The starting design is a 116-residue nanobody set against a CENP-V/GFA domain-containing protein from Tremellales.

Target: MSDTITGSCNCGSITVTIPKPEGVVLCHCINCRKSSGSLTSGNFSTPTKDVQVKGEPSQYKNPGTSGNEVTRKFCGNCGSPILTVIADPSVVFVKAGLFDPHTVPAPSAHLFARNMEDWEIIHEGASRLEEQ

Starting nanobody: EVQLVESGGGLVQPGRSLTLSCAASGFTVKGALMGWYRQAPGKQRELVAAILARTTIYADSVKGRFTISRDNAKNSIYLQMNSLRPEDTALYYCAAYSFLDDRQYWGQGTQVTVSS

Co-folded model of the target and the binder:
């Protein structure tokens, strides 16, 4: 029996429950910066079958060929990013900011570290990847 | 151009082992979400294993039997499949999600058949 954690959007209309993650990946790529409205996006790579979403997120699909689309789901009321669905929906990226302080484990990696501001610090124990 | 090329599939007896390989070009596997998926006839494609940085995910049906690994020097990932069962019979795909491209890429697949 696996422990779970539950997070919510800023207004509370959407909640997400996932198995307790063992790490978070911090992505600094331009797409993640813009979609999160932040200098980094914290992500849990989670099997879709293990993700429980209550509420109805809005979505944005990036343009592209069929089968390669990426869908970003967010709360249409408060704007909180919820998750990213890749073309094969077996794995989703759940946004770590939805979860309470002290429940998010230490980062395992910084992706696109070349985009970090000069004053930002690589977290202890995390791999530094200058690009994907 | 991104390419993923699987190899190592074949016919094996139940209880035996097989190693699948996936060689990547057009991107670096080190920072990508890399995975193995499989599709049996008449079934939906399912995740078998995935690796991002040091984190691995396994389907419940393969935990303890299969191991995903990454060799950054060869720009490749592997799937070590031990204690194979007839229900592991499927076409196995290598997949990559590129955060840079915001896209999922797929290989052509390699057939694994487990039978007496």
């Amino acid at each position: 029996m696996s422990d779970t954690i539950t997070g919510s959007c800023n207004c509370g209309s959407i909640t997400v429950t996932i198995p307790k993650p063992e790490g978070v990946v911090l992505c600094h790529c331009i797409n993640c910066r813009k979609s999160s409205g932040s200098l980094t996006s914290g992500n849990f790579s989670t099997p879709t079958k293990d993700v429980q979403v209550k509420g109805e997120p809005s979505q944005y699909k990036n343009p592209g060929t069929s089968g390669n689309e990426v869908t970003r789901k967010f709360c249409g009321n408060c704007g909180s990013p919820i998750l990213t669905v890749i073309a094969d929906p077996s794995v989703v990226f759940v946004k770590a900011g939805l979860f309470d302080p002290h429940t998010v484990p230490a980062p395992s990696a910084h992706l696109f570290a070349r985009n970090m501001e000069d004053w930002e610090i690589i977290h202890e124990g995390a791999s530094r990847l200058e690009e994907q | 151009e991104v390419q993923l090329v699987e190899s190592g599939g074949g016919l094996v007896q139940p209880g035996r082992s097989l190693t699948l390989s996936c060689a990547a070009s057009g991107f670096t596997v080190k920072g990508a979400l890399m995975g193995w998926y499989r599709q049996a006839p008449g079934k939906q494609r399912e995740l078998v294993a995935a690796i991002l940085a040091r984190t691995t995910i396994y389907a419940d049906s393969v935990k303890g039997r299969f191991t995903i690994s990454r060799d950054n020097a060869k720009n490749s990932i592997y799937l070590q499949m031990n204690s194979l069962r007839p229900e592991d019979t499927a076409l196995y795909y290598c997949a990559a999600y590129s955060f840079l491209d915001d896209r999922q890429y797929w290989g052509q697949g390699t057939q694994v058949t487990v039978s007496s």

All structures here are predicted, and changes in binding are judged by computation rather than by experiment.

The nanobody's CDR3 loop lays Tyr97 and Phe99 across a hydrophobic target surface that includes Ile86, Phe93, Leu111 and Phe112. CDR1 sits by the target's C-terminal tail, while CDR2 reaches target Val25, Pro47 and Ser108. The framework joins in, with Arg45 and Asp60 forming salt bridges to target Asp88 and Lys49. Each new design is built from the best so far, the incumbent, and compared with it.

## Design 1: Phe99 and Arg103

The substitution p.Phe99Val removes a ring nestled among target Cys27, Phe93, Leu111 and Phe112, and p.Arg103Ser shortens a residue that skims target Thr65, Asn68 and Val70. Predicted affinity is lower. No reliable pose emerges, but valine is plausibly too small to fill the ring's space.

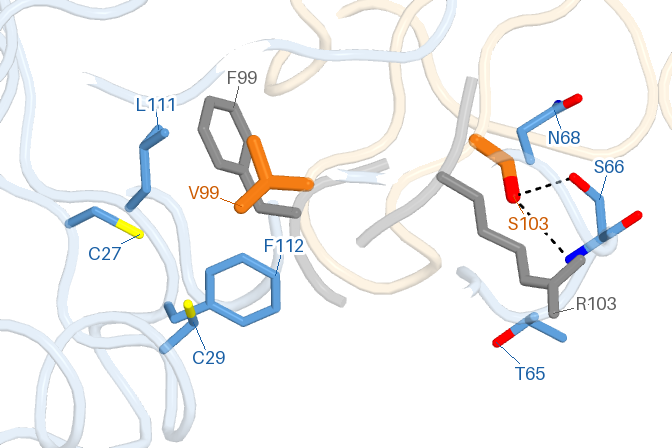
Substitutions p.Phe99Val and p.Arg103Ser near target Asn68, Leu111 and Phe112, with old side chains gray, new ones orange and target residues blue. Dashes in these pictures mark polar contacts in a single prediction; the text goes by what most predictions agree on, which may be fewer bonds.

## Design 2: Leu33 and Phe99

Here p.Leu33Arg and p.Phe99Glu replace hydrophobic residues that both touch target Phe93. The modelled interaction gets weaker. The new contacts are uncertain, though burying charges against a greasy surface is a likely cost.

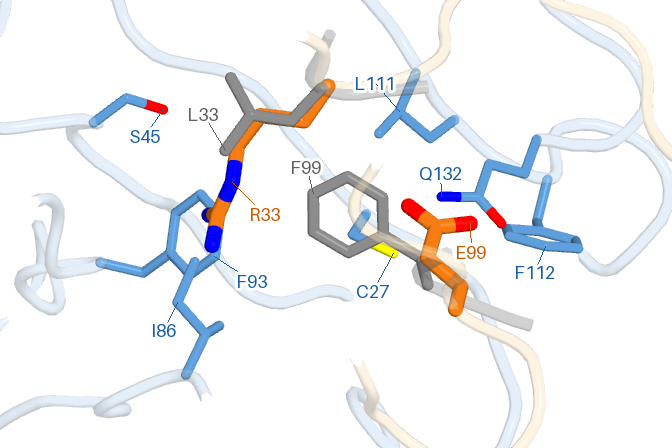
Substitutions p.Leu33Arg and p.Phe99Glu, overlaid on the earlier pose, near target Phe93 and Leu111.

## Design 3: Tyr97 and Leu100

With p.Tyr97Leu, the nanobody gives up a ring lying against target Ile86 and Phe93, while p.Leu100Ile reshapes the side chain beside target Phe112. The design scores below the incumbent and cannot be placed with confidence. Both replacements are hydrophobic, so shape may matter as well as greasiness.

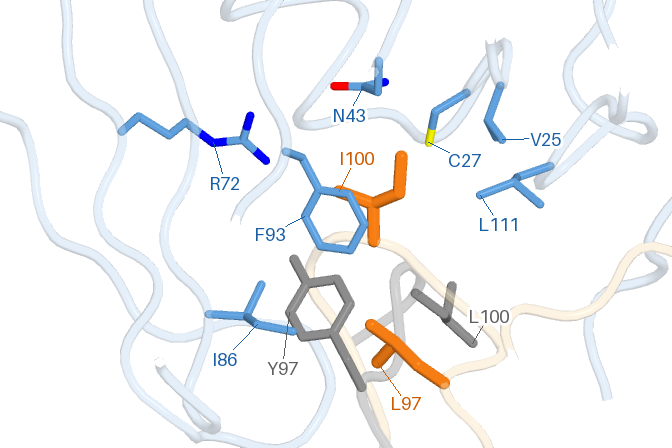
Substitutions p.Tyr97Leu and p.Leu100Ile with target Ile86, Phe93 and Leu111.

## Design 4: Gly31 and Asp102

This design pairs p.Gly31Ile, at a glycine grazing target Leu111, Leu129 and Gln132, with p.Asp102Pro, at an aspartate that touches target Val70 and forms a salt bridge with Arg72. Predicted affinity decreases, and the pose is unresolved. Proline cannot keep that bridge, and either change could restrict its loop's backbone.

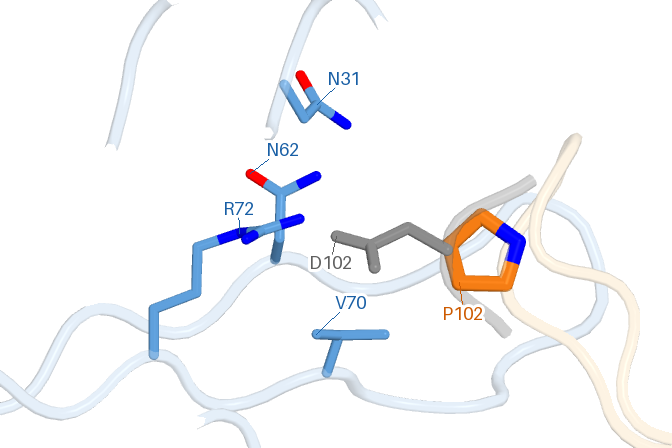
Substitution p.Asp102Pro beside target Val70 and Arg72.

## Design 5: Lys30 and Tyr97

Next, p.Lys30Tyr alters the residue resting on target Leu129, and p.Tyr97Leu again removes the ring from target Ile86 and Phe93. The pair is predicted to be damaging, with no dependable contacts to inspect. Leu97 now appears in two weaker designs, which casts suspicion on it without isolating it.

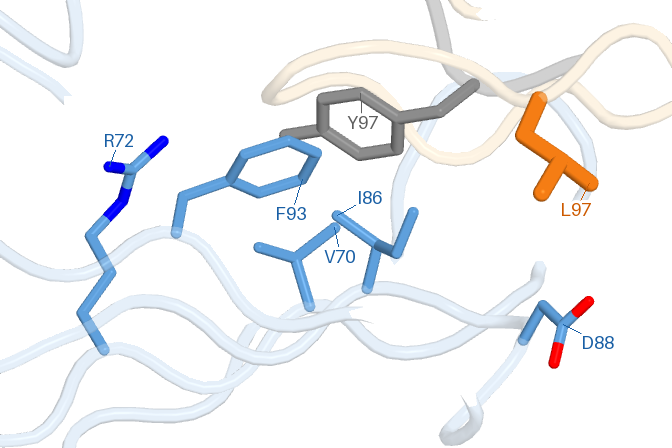
Substitution p.Tyr97Leu near target Ile86 and Phe93.

## Design 6: Thr28 and Ile57

The substitution p.Thr28Pro changes a residue that only brushes target Gln132, while p.Ile57Arg replaces one seated against target Ser45 and Pro47. Predicted affinity is lower. The placement is doubtful, but a long, charged arginine may fit isoleucine's seat poorly, or proline may disturb CDR1.

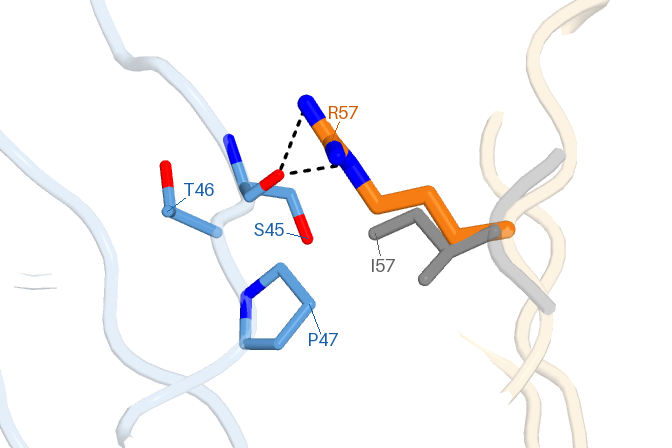
Substitution p.Ile57Arg beside target Ser45, Thr46 and Pro47.

## Design 7: Tyr97 and Phe99

Both nanobody rings touching target Phe93 change, through p.Tyr97His and p.Phe99Tyr. The modelled interaction weakens, and no clear pose is found. The replacements are still aromatic but more polar, which may suit this hydrophobic patch less well.

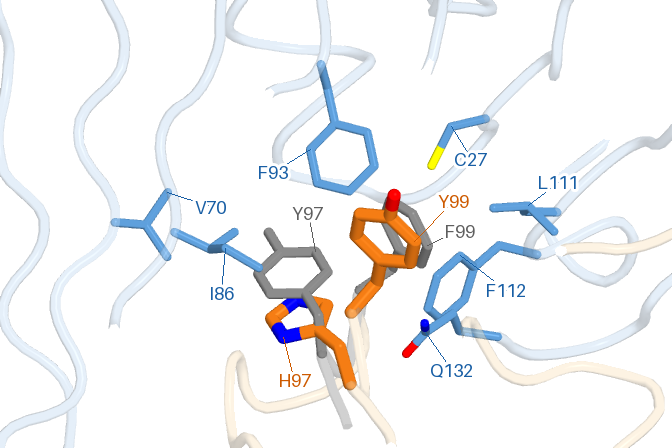
Substitutions p.Tyr97His and p.Phe99Tyr among target Ile86, Phe93, Leu111 and Phe112.

## Design 8: Ala53 and Asp102

Here p.Ala53Lys enlarges a residue lightly touching target Ser108 and Ala109, and p.Asp102Asn neutralizes the partner of target Arg72. This scores below the incumbent. Crowding by lysine and the lost charge pair are both possible causes, with no trustworthy pose to separate them.

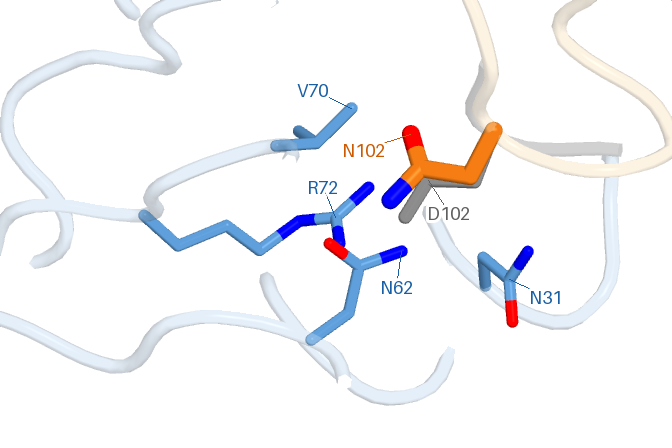
Substitution p.Asp102Asn, overlaid on the earlier pose, near target Val70 and Arg72.

## Design 9: Gly31 and Phe99

With p.Gly31Trp, a bulky ring arrives where glycine skims the target's tail, while p.Phe99Asn takes the ring away from target Phe93, Leu111 and Phe112. Predicted affinity decreases. The geometry is uncertain, but small, polar asparagine is probably a poor match for those neighbours.

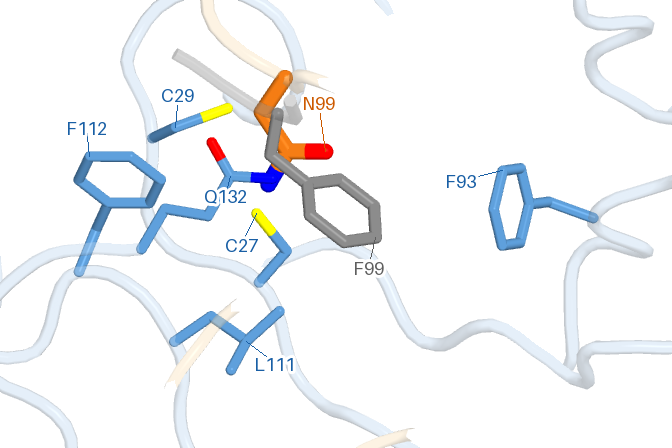
Substitution p.Phe99Asn, overlaid on the earlier pose, among target Phe93, Leu111 and Phe112.

## Design 10: Thr55 and Ile57

In CDR2, p.Thr55Lys changes a residue with no lasting target contact, and p.Ile57Gln changes the one against target Ser45 and Pro47. The combination is predicted to be damaging. It yields no firm pose, though this stretch may prefer nonpolar side chains.

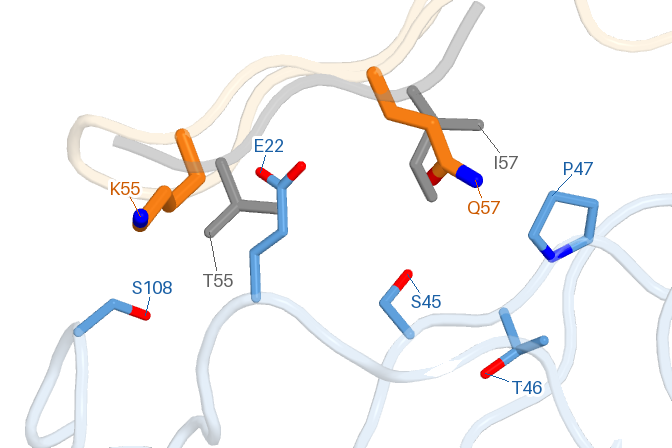
Substitutions p.Thr55Lys and p.Ile57Gln near target Glu22, Ser45, Pro47 and Ser108.

## Design 11: Leu52 and Leu100

The substitutions p.Leu52Thr and p.Leu100Ser shorten leucines that lean on target Val25 and Phe112, respectively. Predicted affinity is lower, leaving the starting design as the incumbent. Lost hydrophobic contact is a reasonable guess, although the pose is too uncertain to confirm it.

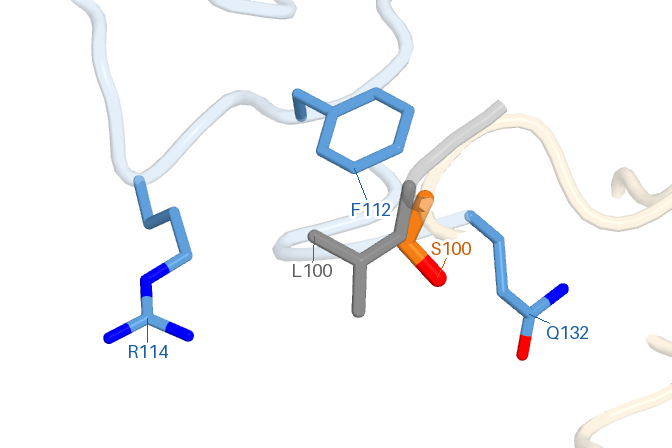
Substitution p.Leu100Ser beside target Phe112, Arg114 and Gln132.

## Design 12: Arg54 and Thr55

Here p.Arg54Lys replaces an arginine that hydrogen-bonds to target Ser127 and the backbones of Ser108 and Gly125. Alongside it, p.Thr55Ile replaces the threonine that lacks a stable target partner. Predicted affinity is much higher, and this design becomes the incumbent.

Lys54 keeps only the bond to target Gly125, while Ile55 settles against target Gly23, Val24 and Ser108. Elsewhere, nanobody Tyr37 gains a hydrogen bond to target Asp88, Leu52 meets target Phe93 as Leu33 and Tyr97 leave it, and Asp102 loses its salt bridge. Isoleucine's added nonpolar contact is an appealing explanation, but the two substitutions cannot be credited separately.

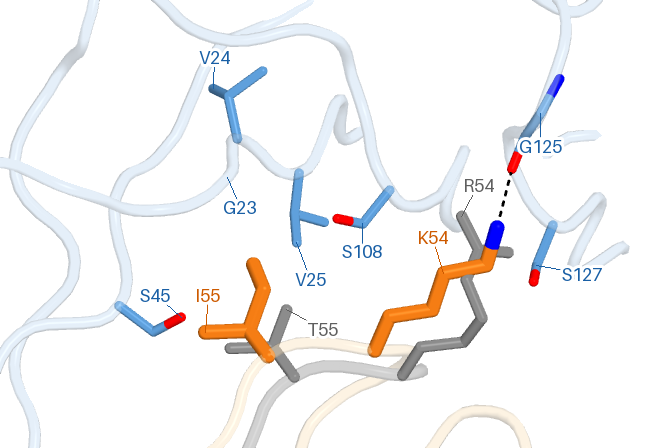
Substitutions p.Arg54Lys and p.Thr55Ile near target Gly23, Val24, Ser108 and Gly125.

## Design 13: Lys30 and Leu100

On that background, p.Lys30Leu alters the contact with target Leu129, and p.Leu100Arg replaces a leucine lying against target Phe112, Glu131 and Gln132. Predicted affinity is about the same, so the incumbent stays. Leu30 touches target Ser127 and Leu129, whereas Arg100 only brushes target Phe112 and Glu131. Small gains and losses may cancel.

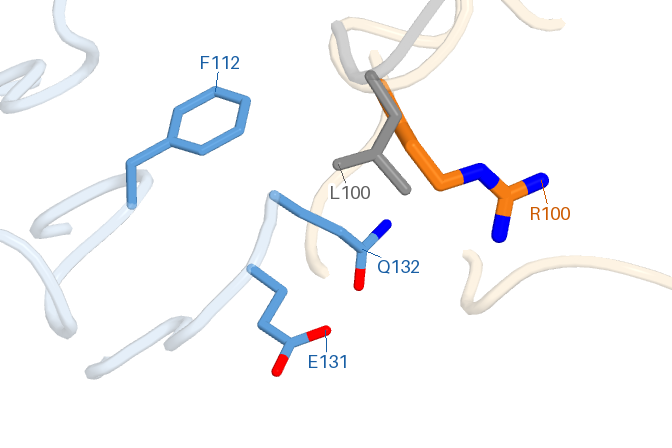
Substitution p.Leu100Arg beside target Phe112, Glu131 and Gln132.

## Design 14: Gly31 and Leu100

Now p.Gly31Asp adds a side chain where glycine grazes target Leu111, Leu129 and Gln132, and p.Leu100Arg again replaces the leucine by target Phe112. The modelled interaction gets stronger, and both substitutions are carried forward.

Asp31 lies against target Leu129 and Glu130, hydrogen-bonding to the latter's backbone. Arg100 forms a salt bridge with that glutamate and bonds to the backbone of target Gln132, while nanobody Lys30 gains a bond to the backbone of target Arg128. These links to the tail apparently outweigh the like charges brought together, Asp31 near target Glu130 and Arg100 near target Arg114. Arg100 makes no such bridge in design 13, so the substitutions may cooperate.

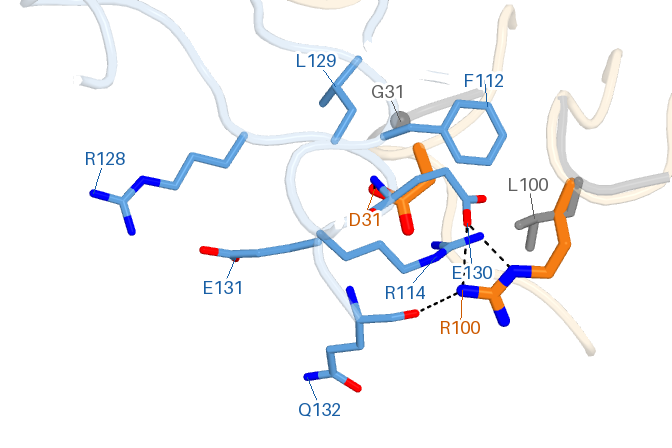
Substitutions p.Gly31Asp and p.Leu100Arg with target Arg114, Leu129, Glu130 and Gln132.

## Design 15: Thr28 and Thr56

The substitutions p.Thr28Arg and p.Thr56Arg put positive charges at positions without persistent target contacts. They are predicted to be tolerated but bring no clear gain, and neither is kept. Arg28 forms a salt bridge with target Glu131, Arg56 skims target Glu22, and Lys30 slips off target Leu129. The bridge may add little because water competes for exposed charges.

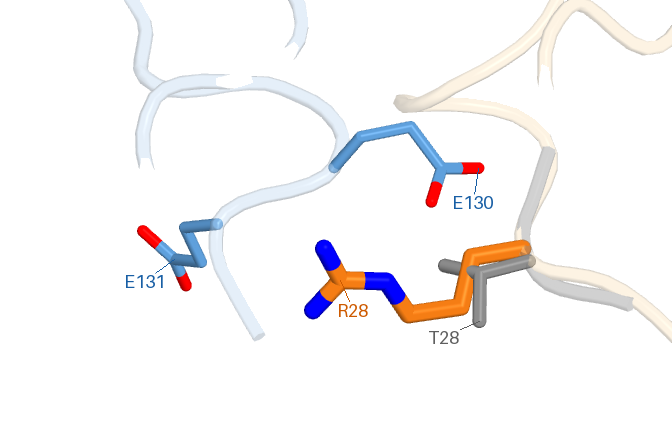
Substitution p.Thr28Arg near target Glu130 and Glu131.

## Design 16: Lys30 and Ile57

Here p.Lys30Leu removes the lysine that bonds to target Arg128 and touches Leu129, while p.Ile57Leu moves a branch in the side chain against target Ser45, Pro47 and Val91. Predicted affinity decreases sharply.

Leu57 keeps the same neighbours and Leu30 still meets target Leu129, but the lysine's hydrogen bond is gone. The pose also shifts, and nanobody Tyr37 loses its bond to target Asp88. Leu30 is tolerated in design 13, where there is no Lys30 bond to lose, so either that loss or the new shape at position 57 could be responsible.

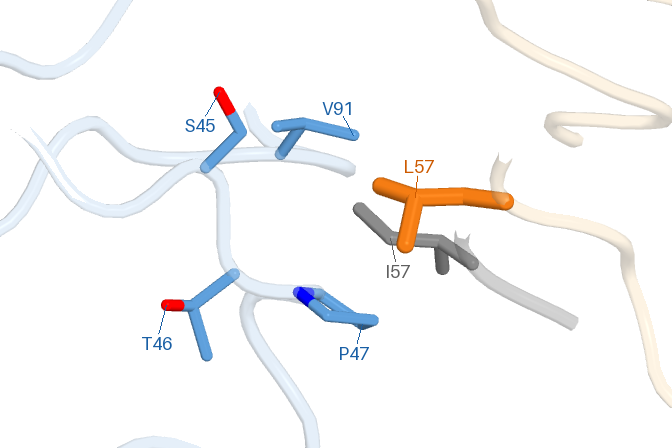
Substitution p.Ile57Leu beside target Ser45, Pro47 and Val91.

## Design 17: Leu52 and Arg103

The substitution p.Leu52Ile reshapes the side chain resting on target Val25 and Phe93, and p.Arg103Lys changes one that grazes target Asn68. The design scores far below the incumbent. Lys103 makes fuller contact with that asparagine, but Ile52 loses both hydrophobic partners and merely brushes target Ser45. Branching next to the backbone, shared by threonine in design 11, may fit poorly here.

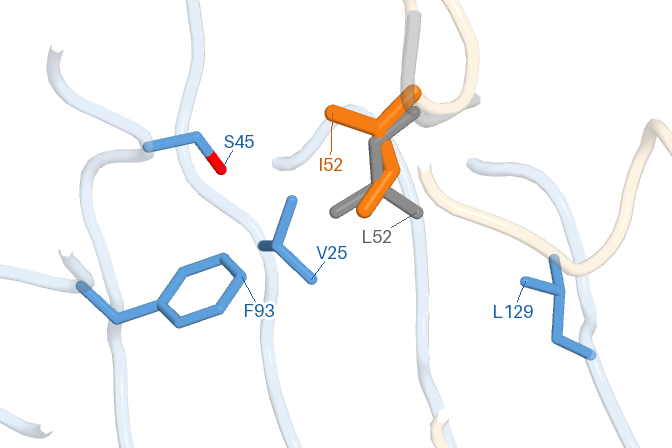
Substitution p.Leu52Ile near target Val25, Ser45 and Phe93.

## What this target wants

The best design overall is design 14, which carries p.Gly31Asp, p.Arg54Lys, p.Thr55Ile and p.Leu100Arg. Its interface is modelled with confidence, and its predicted affinity is far higher than the starting design's.

Final nanobody: EVQLVESGGGLVQPGRSLTLSCAASGFTVKDALMGWYRQAPGKQRELVAAILAKITIYADSVKGRFTISRDNAKNSIYLQMNSLRPEDTALYYCAAYSFRDDRQYWGQGTQVTVSS

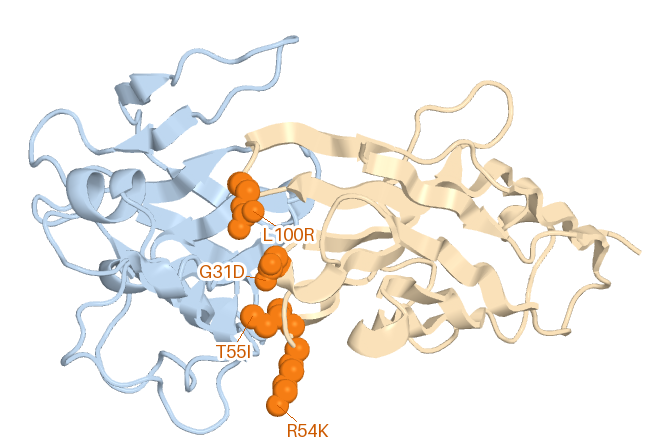
The final complex, with the target pale blue, the nanobody pale orange and side chains that differ from the start as orange spheres.

The predictions favor a closely fitted hydrophobic centre: Phe99 against target Phe93, Leu111 and Phe112, Tyr97 against target Ile86 and Ala87, and Leu52 against target Val25 and Phe93. Beside it, they favor Ile57 on target Ser45, Pro47 and Val91, and Ile55, introduced together with Lys54, on target Gly23 and Ser108.

Around that centre, they favor polar side chains with specific partners. Lys30, Asp31 and Arg100 hydrogen-bond to the backbone of the target's tail, and Arg100 also pairs with target Glu130. In the framework, Tyr37 bonds to target Asp88 and Ser90, and Asp60 pairs with target Lys49.

Because substitutions come in pairs, lessons about single positions remain inferences. Still, the predictions argue against smaller or more polar residues at nanobody positions 97 and 99, and against polar ones at 52 and 57. Even swapping leucine and isoleucine at those last two positions accompanies large losses in predicted affinity, so a binder should match their shape as well as their chemistry.